# Tuning a nanobody against an excisionase family protein

A tyrosine on a beta strand is the landmark of this site on the target, an excisionase family DNA-binding protein from Nitrospirota. The binder is a 120-residue nanobody, and both chains are numbered sequentially, without an antibody scheme. All structures and binding changes here are computed rather than measured.

Target: MNLRVKDVAGLLSISQKTIYRMIKNETIPCFRVGGQWRFDRGEIVSWIEDTRDIPFHASTRKSSFVDEESISVSEFLRRGGIYYNVAANTKEDAISFCLALIKEEVPQMDIRRLFSAIMEREKLCSTAVGHGTAFPHPMPFKEFASRFSSIALCYLDKPIPFGALDNEDVNTLFFIFPRNERRYLRILAKLSRLLKDEEVIAAVKNFSPADNLYEVFARRETEIFRVAEK

Starting nanobody: QVQLVESGGGLVQPGGSLRLSCAASGFTFSSSLSSWVRQAPGEGFEWVSSITSGGSTHDGDSAKGRFTTSRDDAKNTLYLQMSNLQPEDTGVYYCATPTNPGKPNGEWSWGQGTQVTVSS

Predicted complex (target, then binder):
């Protein structure tokens, strides 16, 4: 999916005015579709790495390795927050209402595009993995990078149909907002491992207060992954 | 404006039973998630159980099989039926609810608690 000026401005954490200046000066790789400026995400990522000064690029490479080692589900959950009593009767409303709440606390998302992409992904097969839990996410993920990785946990006020393979209605939604696609896969793997832990599962399934959830995730993440650092 | 008042605590022998109640004003239990939480002497808070606005219950490991959470919507009252109580169940028991669901983490309102003491 091609990026718009707004998407690139979000990715680079700069104003749209600055992006238009870079286009005018021919210093950013871009192209036009129907009179609108578009950007290939892969080209933009490569361009960032190539156009940064050499000391920064060296630091970015070391930071890239540190970023892989520093993925923290519990930290990301604190950034995204935990939302209770989300009133929804359908999958579409649940995703839409949750994204609206999350947007107020996790800036720089194009909620309309994200919602549409999540719904397109859900048409392929449900992200409800069982036991009343779903992981709505867009595909391809790379067009929806977040400035800072985060996880939001949303509890619905009642279980709703979600097309789950186990035929159970869903009341628990995890939204992952990664900085890039590689981090998404790493976050999902860590989150999935934590959700197999008896204490974490119990706290999540029991609609525990937010402080209890944060404590359990933090403690169990430290214990489970201290030996498996890779 | 939300007020939660727990009652029904007391002294009981090991193996005994108690029924805790939580009366609410300023909100309706059928419109929100509600939880039972306890604090043992010198310890942190332990989540015990929750009931959703729709009436589904979710029990913690310590409550599983011994405690039953229920709600009487006509009385706007939350209940915790405790059986086979043991000394480790001693503590202050609170009811709590997230009263602002539009904000992250909610804004949890808590009652003042009721003391449960299990001692021979």
């Amino acid at each position: 999916m091609n990026l718009r000026v707004k998407d690139v401005a979000g990715l680079l954490s700069i104003s749209q005015k600055t992006i238009y200046r870079m286009i005018k000066n021919e210093t950013i790789p871009c192209f036009r579709v129907g009179g609108q400026w578009r950007f290939d995400r892969g080209e933009i990522v490569s361009w960032i790495e190539d156009t940064r000064d050499i000391p920064f690029h060296a630091s970015t490479r070391k930071s890239s390795f540190v970023d892989e080692e520093s993925i923290s589900v519990s930290e990301f959950l604190r950034r995204g927050g935990i939302y209770y009593n989300v009133a929804a009767n359908t999958k579409e409303d649940a995703i839409s209402f949750c994204l609206a709440l999350i947007k107020e606390e996790v800036p720089q998302m194009d909620i309309r595009r994200l919602f549409s992409a999540i719904m397109e992904r859900e048409k392929l097969c449900s992200t409800a993995v069982g036991h009343g839990t779903a992981f709505p996410h867009p595909m391809p993920f790379k067009e929806f990078a977040s400035r800072f990785s985060s996880i939001a946990l949303c509890y619905l006020d009642k279980p709703i149909p979600f097309g789950a393979l186990d035929n159970e209605d869903v009341n628990t939604l995890f939204f992952i907002f990664p900085r890039n696609e590689r981090r998404y896969l790493r976050i999902l793997a860590k989150l999935s491992r934590l959700l197999k832990d008896e204490e974490v599962i119990a706290a999540v399934k029991n609609f525990s207060p937010a402080d209890n959830l944060y404590e359990v995730f933090a403690r169990r993440e430290t214990e489970i992954f201290r030996v498996a650092e890779k | 404006q939300v007020q939660l008042v727990e009652s029904g605590g007391g002294l009981v022998q090991p193996g005994g039973s108690l029924r805790l109640s939580c009366a609410a004003s300023g909100f309706t239990f059928s419109s929100s998630l509600s939880s039972w939480v306890r604090q043992a002497p010198g310890e942190g808070f332990e989540w015990v159980s929750s009931i959703t606005s729709g009436g589904s219950t979710h029990d913690g490991d310590s409550a599983k099989g011994r405690f039953t959470t229920s709600r009487d919507d006509a009385k706007n009252t939350l209940y915790l039926q405790m059986s086979n109580l043991q000394p480790e169940d001693t503590g202050v028991y609170y009811c709590a609810t997230p009263t602002n669901p539009g904000k992250p983490n909610g804004e949890w309102s808590w009652g003042q608690g009721t003391q449960v003491t299990v001692s021979s």

That tyrosine, target Y84, meets the binder's L33, P98 and W108. Further along the strand, binder N105 hydrogen-bonds to the backbone of target I82, while binder W47, S50 and H58 engage the target's N206 to P209 loop.

## Round 1: G54->S/G102->S

The G54->S/G102->S variant is predicted to bind better than the start and becomes the current lead. In CDR2, G54 only grazes target D157, whereas serine hydrogen-bonds to its backbone and rests against both D157 and K158. In CDR3, position 102 stays marginal, brushing target Y83 and L101. Target N85 also changes partners, leaving binder S32, L33 and P101 for S53. The contacts suggest S54 contributes more, but neither substitution is tested alone.

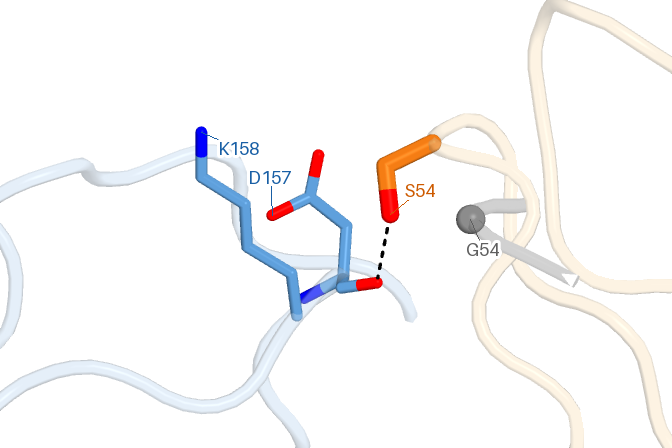
G54->S beside target D157 and K158, with the old residue gray, the new one orange and the target's residues blue. The close-ups each come from a single predicted structure, whose polar contacts are dashed; the text counts only contacts that most of the models share.

## Round 2: T52->K/P98->L

The T52->K/P98->L pair compromises predicted affinity and is dropped. In the current lead, CDR2's T52 hydrogen-bonds to the target's D157 backbone and lies against F207, while CDR3's P98 sits on target Y84. The variant cannot be placed reliably, so its contacts cannot apportion the loss.

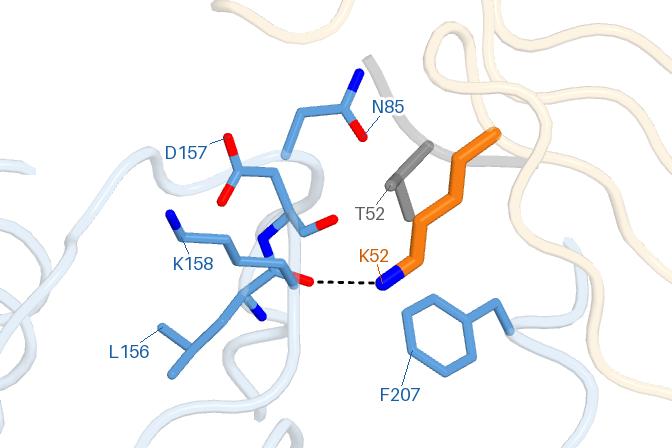
T52->K, with target N85, D157, K158 and F207.

## Round 3: T52->K

With T52->K alone, a great deal of computed affinity is lost, and the current lead stays. Again the model finds no trustworthy arrangement. Lysine is damaging without help from P98->L, probably because a long, charged chain cannot reproduce threonine's short hydrogen bond and fit between target D157 and F207.

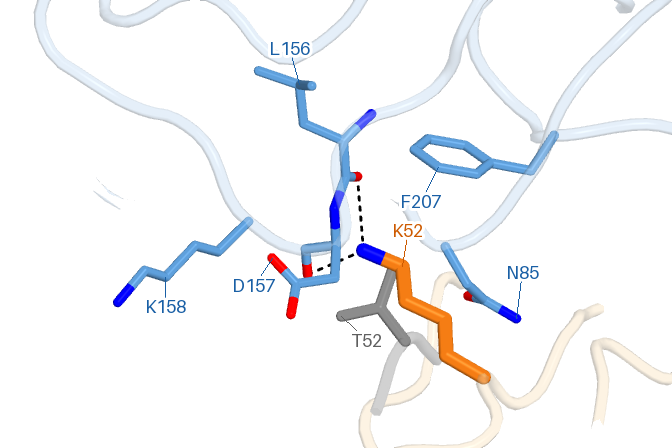
T52->K near target L156, D157, K158 and F207.

## Round 4: T52->R

T52->R makes the modelled binder far less sticky and is also discarded. No dependable complex emerges. Target D157 might seem to invite a positive charge, but T52 binds its backbone, and the target's own K158 is next door. Both long, basic replacements appear to be the wrong shape or charge for this spot.

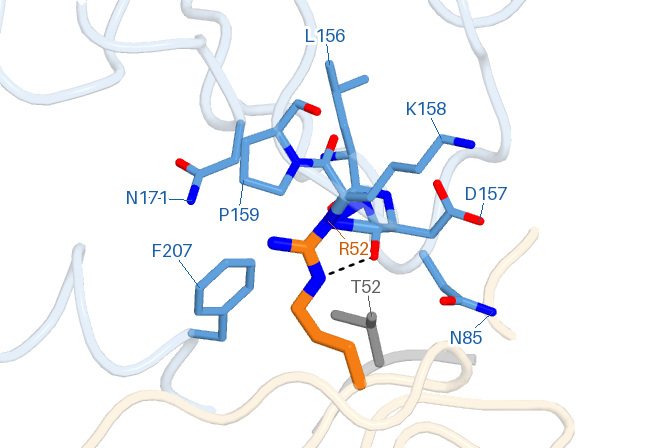
T52->R among target D157, K158, P159, N171 and F207.

## Round 5: D59->Q

When D59->Q enters the current lead, predicted binding is essentially unchanged, and the substitution is not kept. Either side chain at this CDR2 position only skims target N206, which is presumably why removing the charge matters so little.

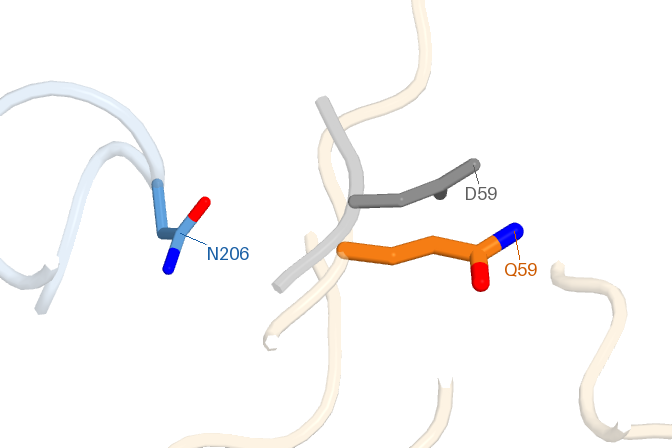
D59->Q next to target N206.

## Round 6: S50->T/N105->I

The S50->T/N105->I variant is predicted to bind far worse and is set aside. In the current lead, CDR2's S50 hydrogen-bonds to the target's N206 backbone, and CDR3's N105 to target Y214. Isoleucine has no polar side-chain group, and threonine adds a methyl that could crowd its neighbours. The variant's placement is uncertain, and either change could be responsible.

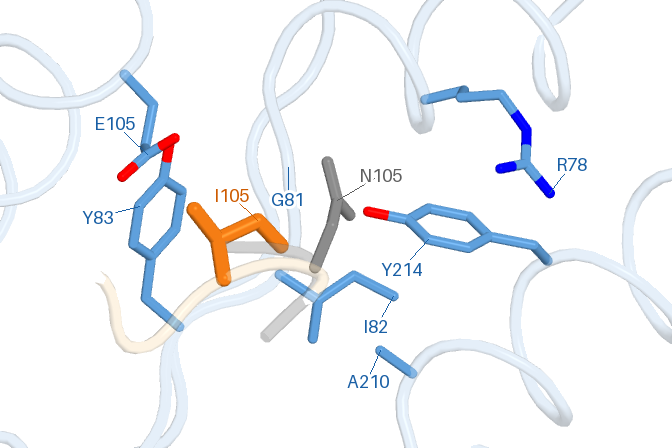
N105->I, with target I82, Y83, A210 and Y214.

## Round 7: L33->I/S53->D

L33->I/S53->D severely compromises modelled affinity, so neither substitution is retained. CDR1's L33 normally lies across target Y84 and F207, while CDR2's S53 hydrogen-bonds to target N85 and D157. Isoleucine reshapes a hydrophobic contact, and aspartate would put one negative charge beside another. Both are plausible costs, though there is no reliable structure to confirm them.

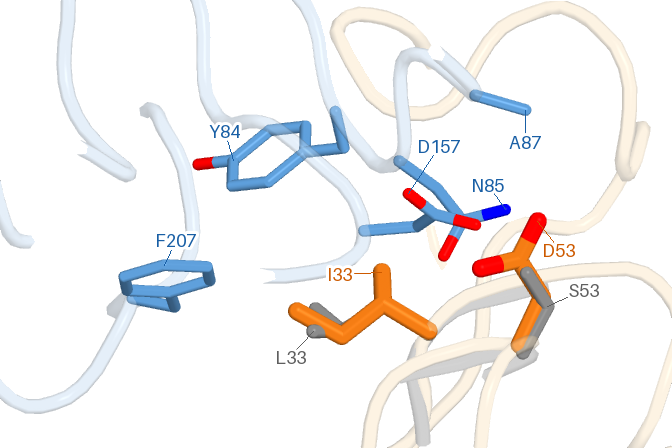
L33->I/S53->D laid onto the earlier design's pose, with target Y84, N85, D157 and F207.

## Round 8: L33->I

As a result of L33->I alone, much of the predicted affinity is lost, and leucine stays. The model cannot dock this variant convincingly either. Isoleucine matches leucine in size but branches closer to the backbone, so the fit against target Y84 and F207 seems to depend on shape. This could account for the previous round, leaving the effect of S53->D unknown.

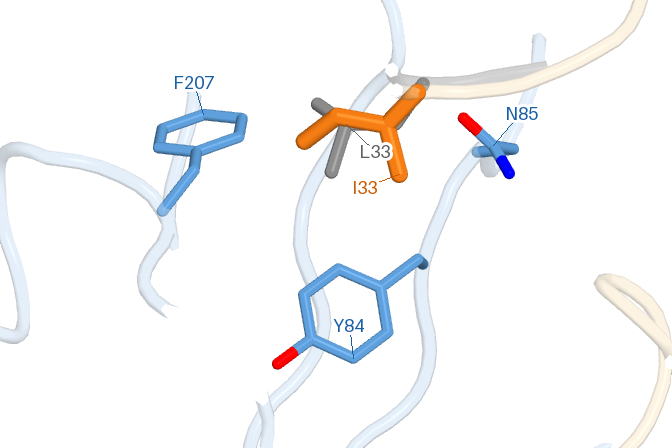
L33->I beside target Y84, N85 and F207.

## Round 9: P104->R

P104->R renders the binder far stickier in the model, and this variant becomes the current lead. Arginine preserves the CDR3 proline's packing against target G81, Y83 and E105, and reaches on to hydrogen-bond with the backbone of the target's helical R78 and R79. Binder N105 also recovers its bonds to the target's I82 backbone, and binder S56 meets target K158. The gain likely reflects both arginine's reach and a better-seated loop.

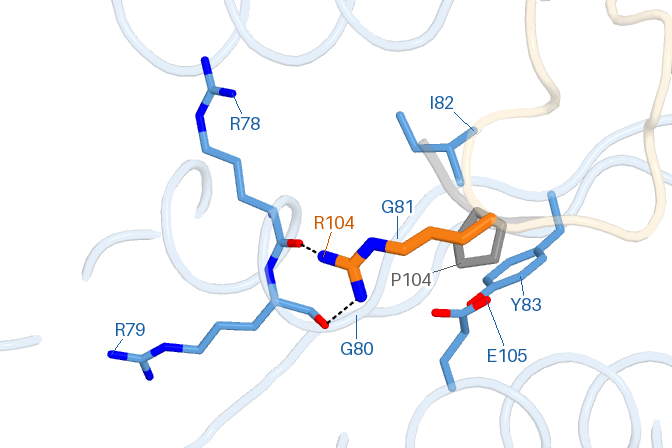
P104->R, with target R78, R79, G81, Y83 and E105.

## Round 10: S50->N/N105->V

Introducing S50->N/N105->V greatly weakens predicted binding, and the current lead stands. Binder N105 now bonds to target I82 and Y214 and nestles against A210, and valine cannot supply those side-chain hydrogen bonds. Asparagine at binder position 50 may be too long to preserve serine's bond to the target's N206 backbone. With no credible complex, and these positions again changed together, the cause remains unresolved.

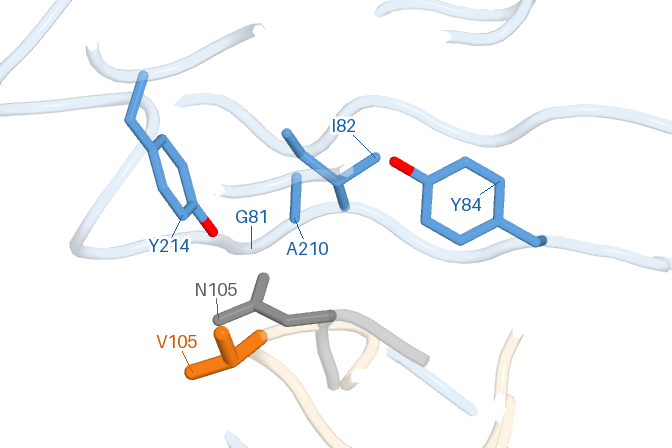
N105->V near target I82, Y84, A210 and Y214.

## Round 11: S56->Y

The S56->Y variant is expected to bind better and takes over as the current lead. Serine at this CDR2 position contacts only target K158, while tyrosine spreads over K158, P159 and F207. Nearby, binder S50 gains packing against target F207, and binder H58 against target N206. The broad ring probably covers nonpolar surface that serine leaves exposed.

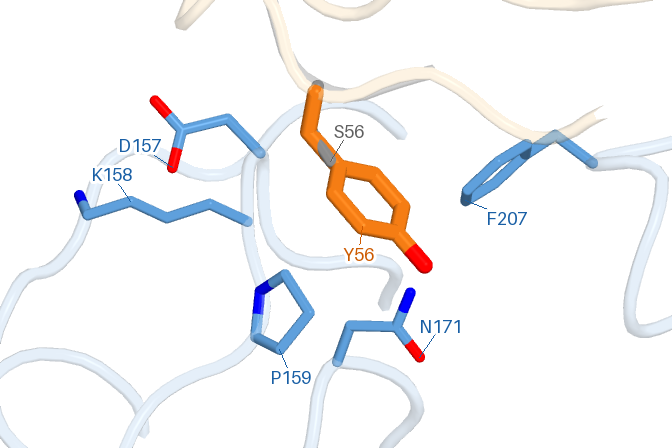
S56->Y alongside target K158, P159 and F207.

## Round 12: S102->T/K103->R

S102->T/K103->R leaves computed affinity about where it is and is not carried forward. Both CDR3 changes are conservative: threonine leans on target L101 as serine does, and arginine, like lysine, hardly reaches target I82 and Y83. Binder P101 picks up contact with target N85, while binder S53 loses its bond to target D157, with no evident net effect.

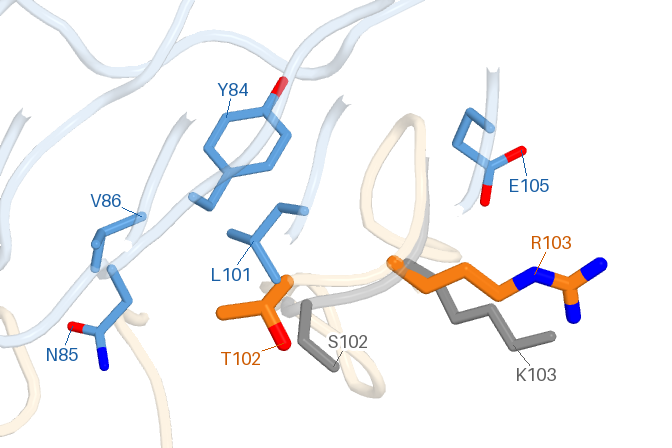
S102->T/K103->R, with target Y84, N85, L101 and E105.

## Round 13: S32->F/S54->G

With S32->F/S54->G, predicted affinity falls sharply, and both serines stay. Phenylalanine in CDR1 presses against target N85, which S32 only brushes, while glycine surrenders S54's hold on target D157 and K158. Binder S53 loses its bonds to target N85, and binder P101 its backbone pairing with target Y84. New hydrogen bonds from binder L33 and S50 evidently do not compensate. The result fits a useful role for S54, but F32 may also be displacing S53.

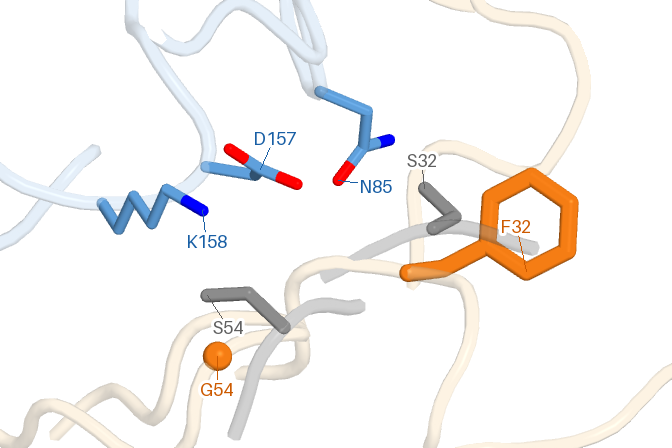
S32->F/S54->G beside target N85, D157 and K158.

## Round 14: R104->W

R104->W leaves the modelled binder far less sticky, so arginine is retained. Tryptophan still covers target G81, Y83 and E105 and touches R78. However, it forfeits the hydrogen bonds to the target's R78 and R79 backbone, along with the salt bridge to E105 seen in the current lead. Binder P101's backbone bond to target Y84 also goes. Since arginine outperforms both proline and tryptophan, its polar tip seems to matter more than bulk.

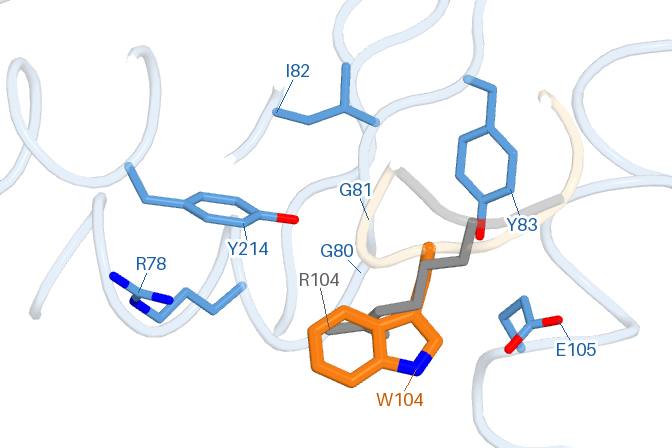
R104->W among target R78, G81, Y83 and E105.

## Round 15: G106->Y

When G106->Y is introduced, predicted binding is much weakened, and glycine stays. This CDR3 glycine scarcely contacts target I82 and Y84. Tyrosine gains packing against target Y83 and Y84, but binder P101 loses both its backbone bond and its packing with Y84. The added ring probably disturbs how the loop lies along the strand.

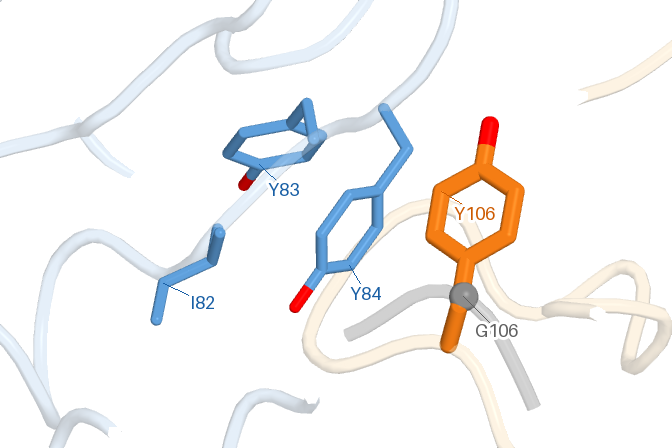
G106->Y next to target I82, Y83 and Y84.

## The final design and what the target wants

The best design is the one from round 11, carrying G54->S/S56->Y/G102->S/P104->R. It is predicted to bind far better than the start, with a confidently modelled interface.

Final nanobody: QVQLVESGGGLVQPGGSLRLSCAASGFTFSSSLSSWVRQAPGEGFEWVSSITSSGYTHDGDSAKGRFTTSRDDAKNTLYLQMSNLQPEDTGVYYCATPTNPSKRNGEWSWGQGTQVTVSS

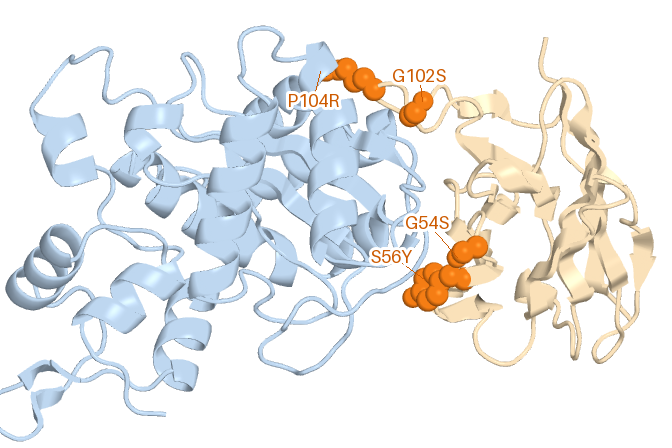
The whole final complex, with the target pale blue, the binder pale orange and side chains that differ from the start as orange spheres.

The predictions favor a CDR3 that hydrogen-bonds to the target's backbone. Binder P101 and N105 pair with the target strand at Y84 and I82, while arginine at binder position 104 reaches the target's R78 and R79 backbone and the charge of E105. In CDR2, they favor small hydroxyl residues at 52 to 54 facing target D157, and tyrosine at 56 over target K158, P159 and F207. Leucine at binder position 33 spans target Y84 and F207, with binder W47, H58, P98 and W108 completing the packing.

On the binder, the predictions argue against long basic residues at 52, isoleucine at 33, tryptophan at 104 and tyrosine at 106, and against replacing S50 and N105 together. Positions 59, 102 and 103 tolerate the mild changes tried without benefiting. Extra bulk appears to help only where it adds contact while preserving the hydrogen bonds to the target's strand and helix.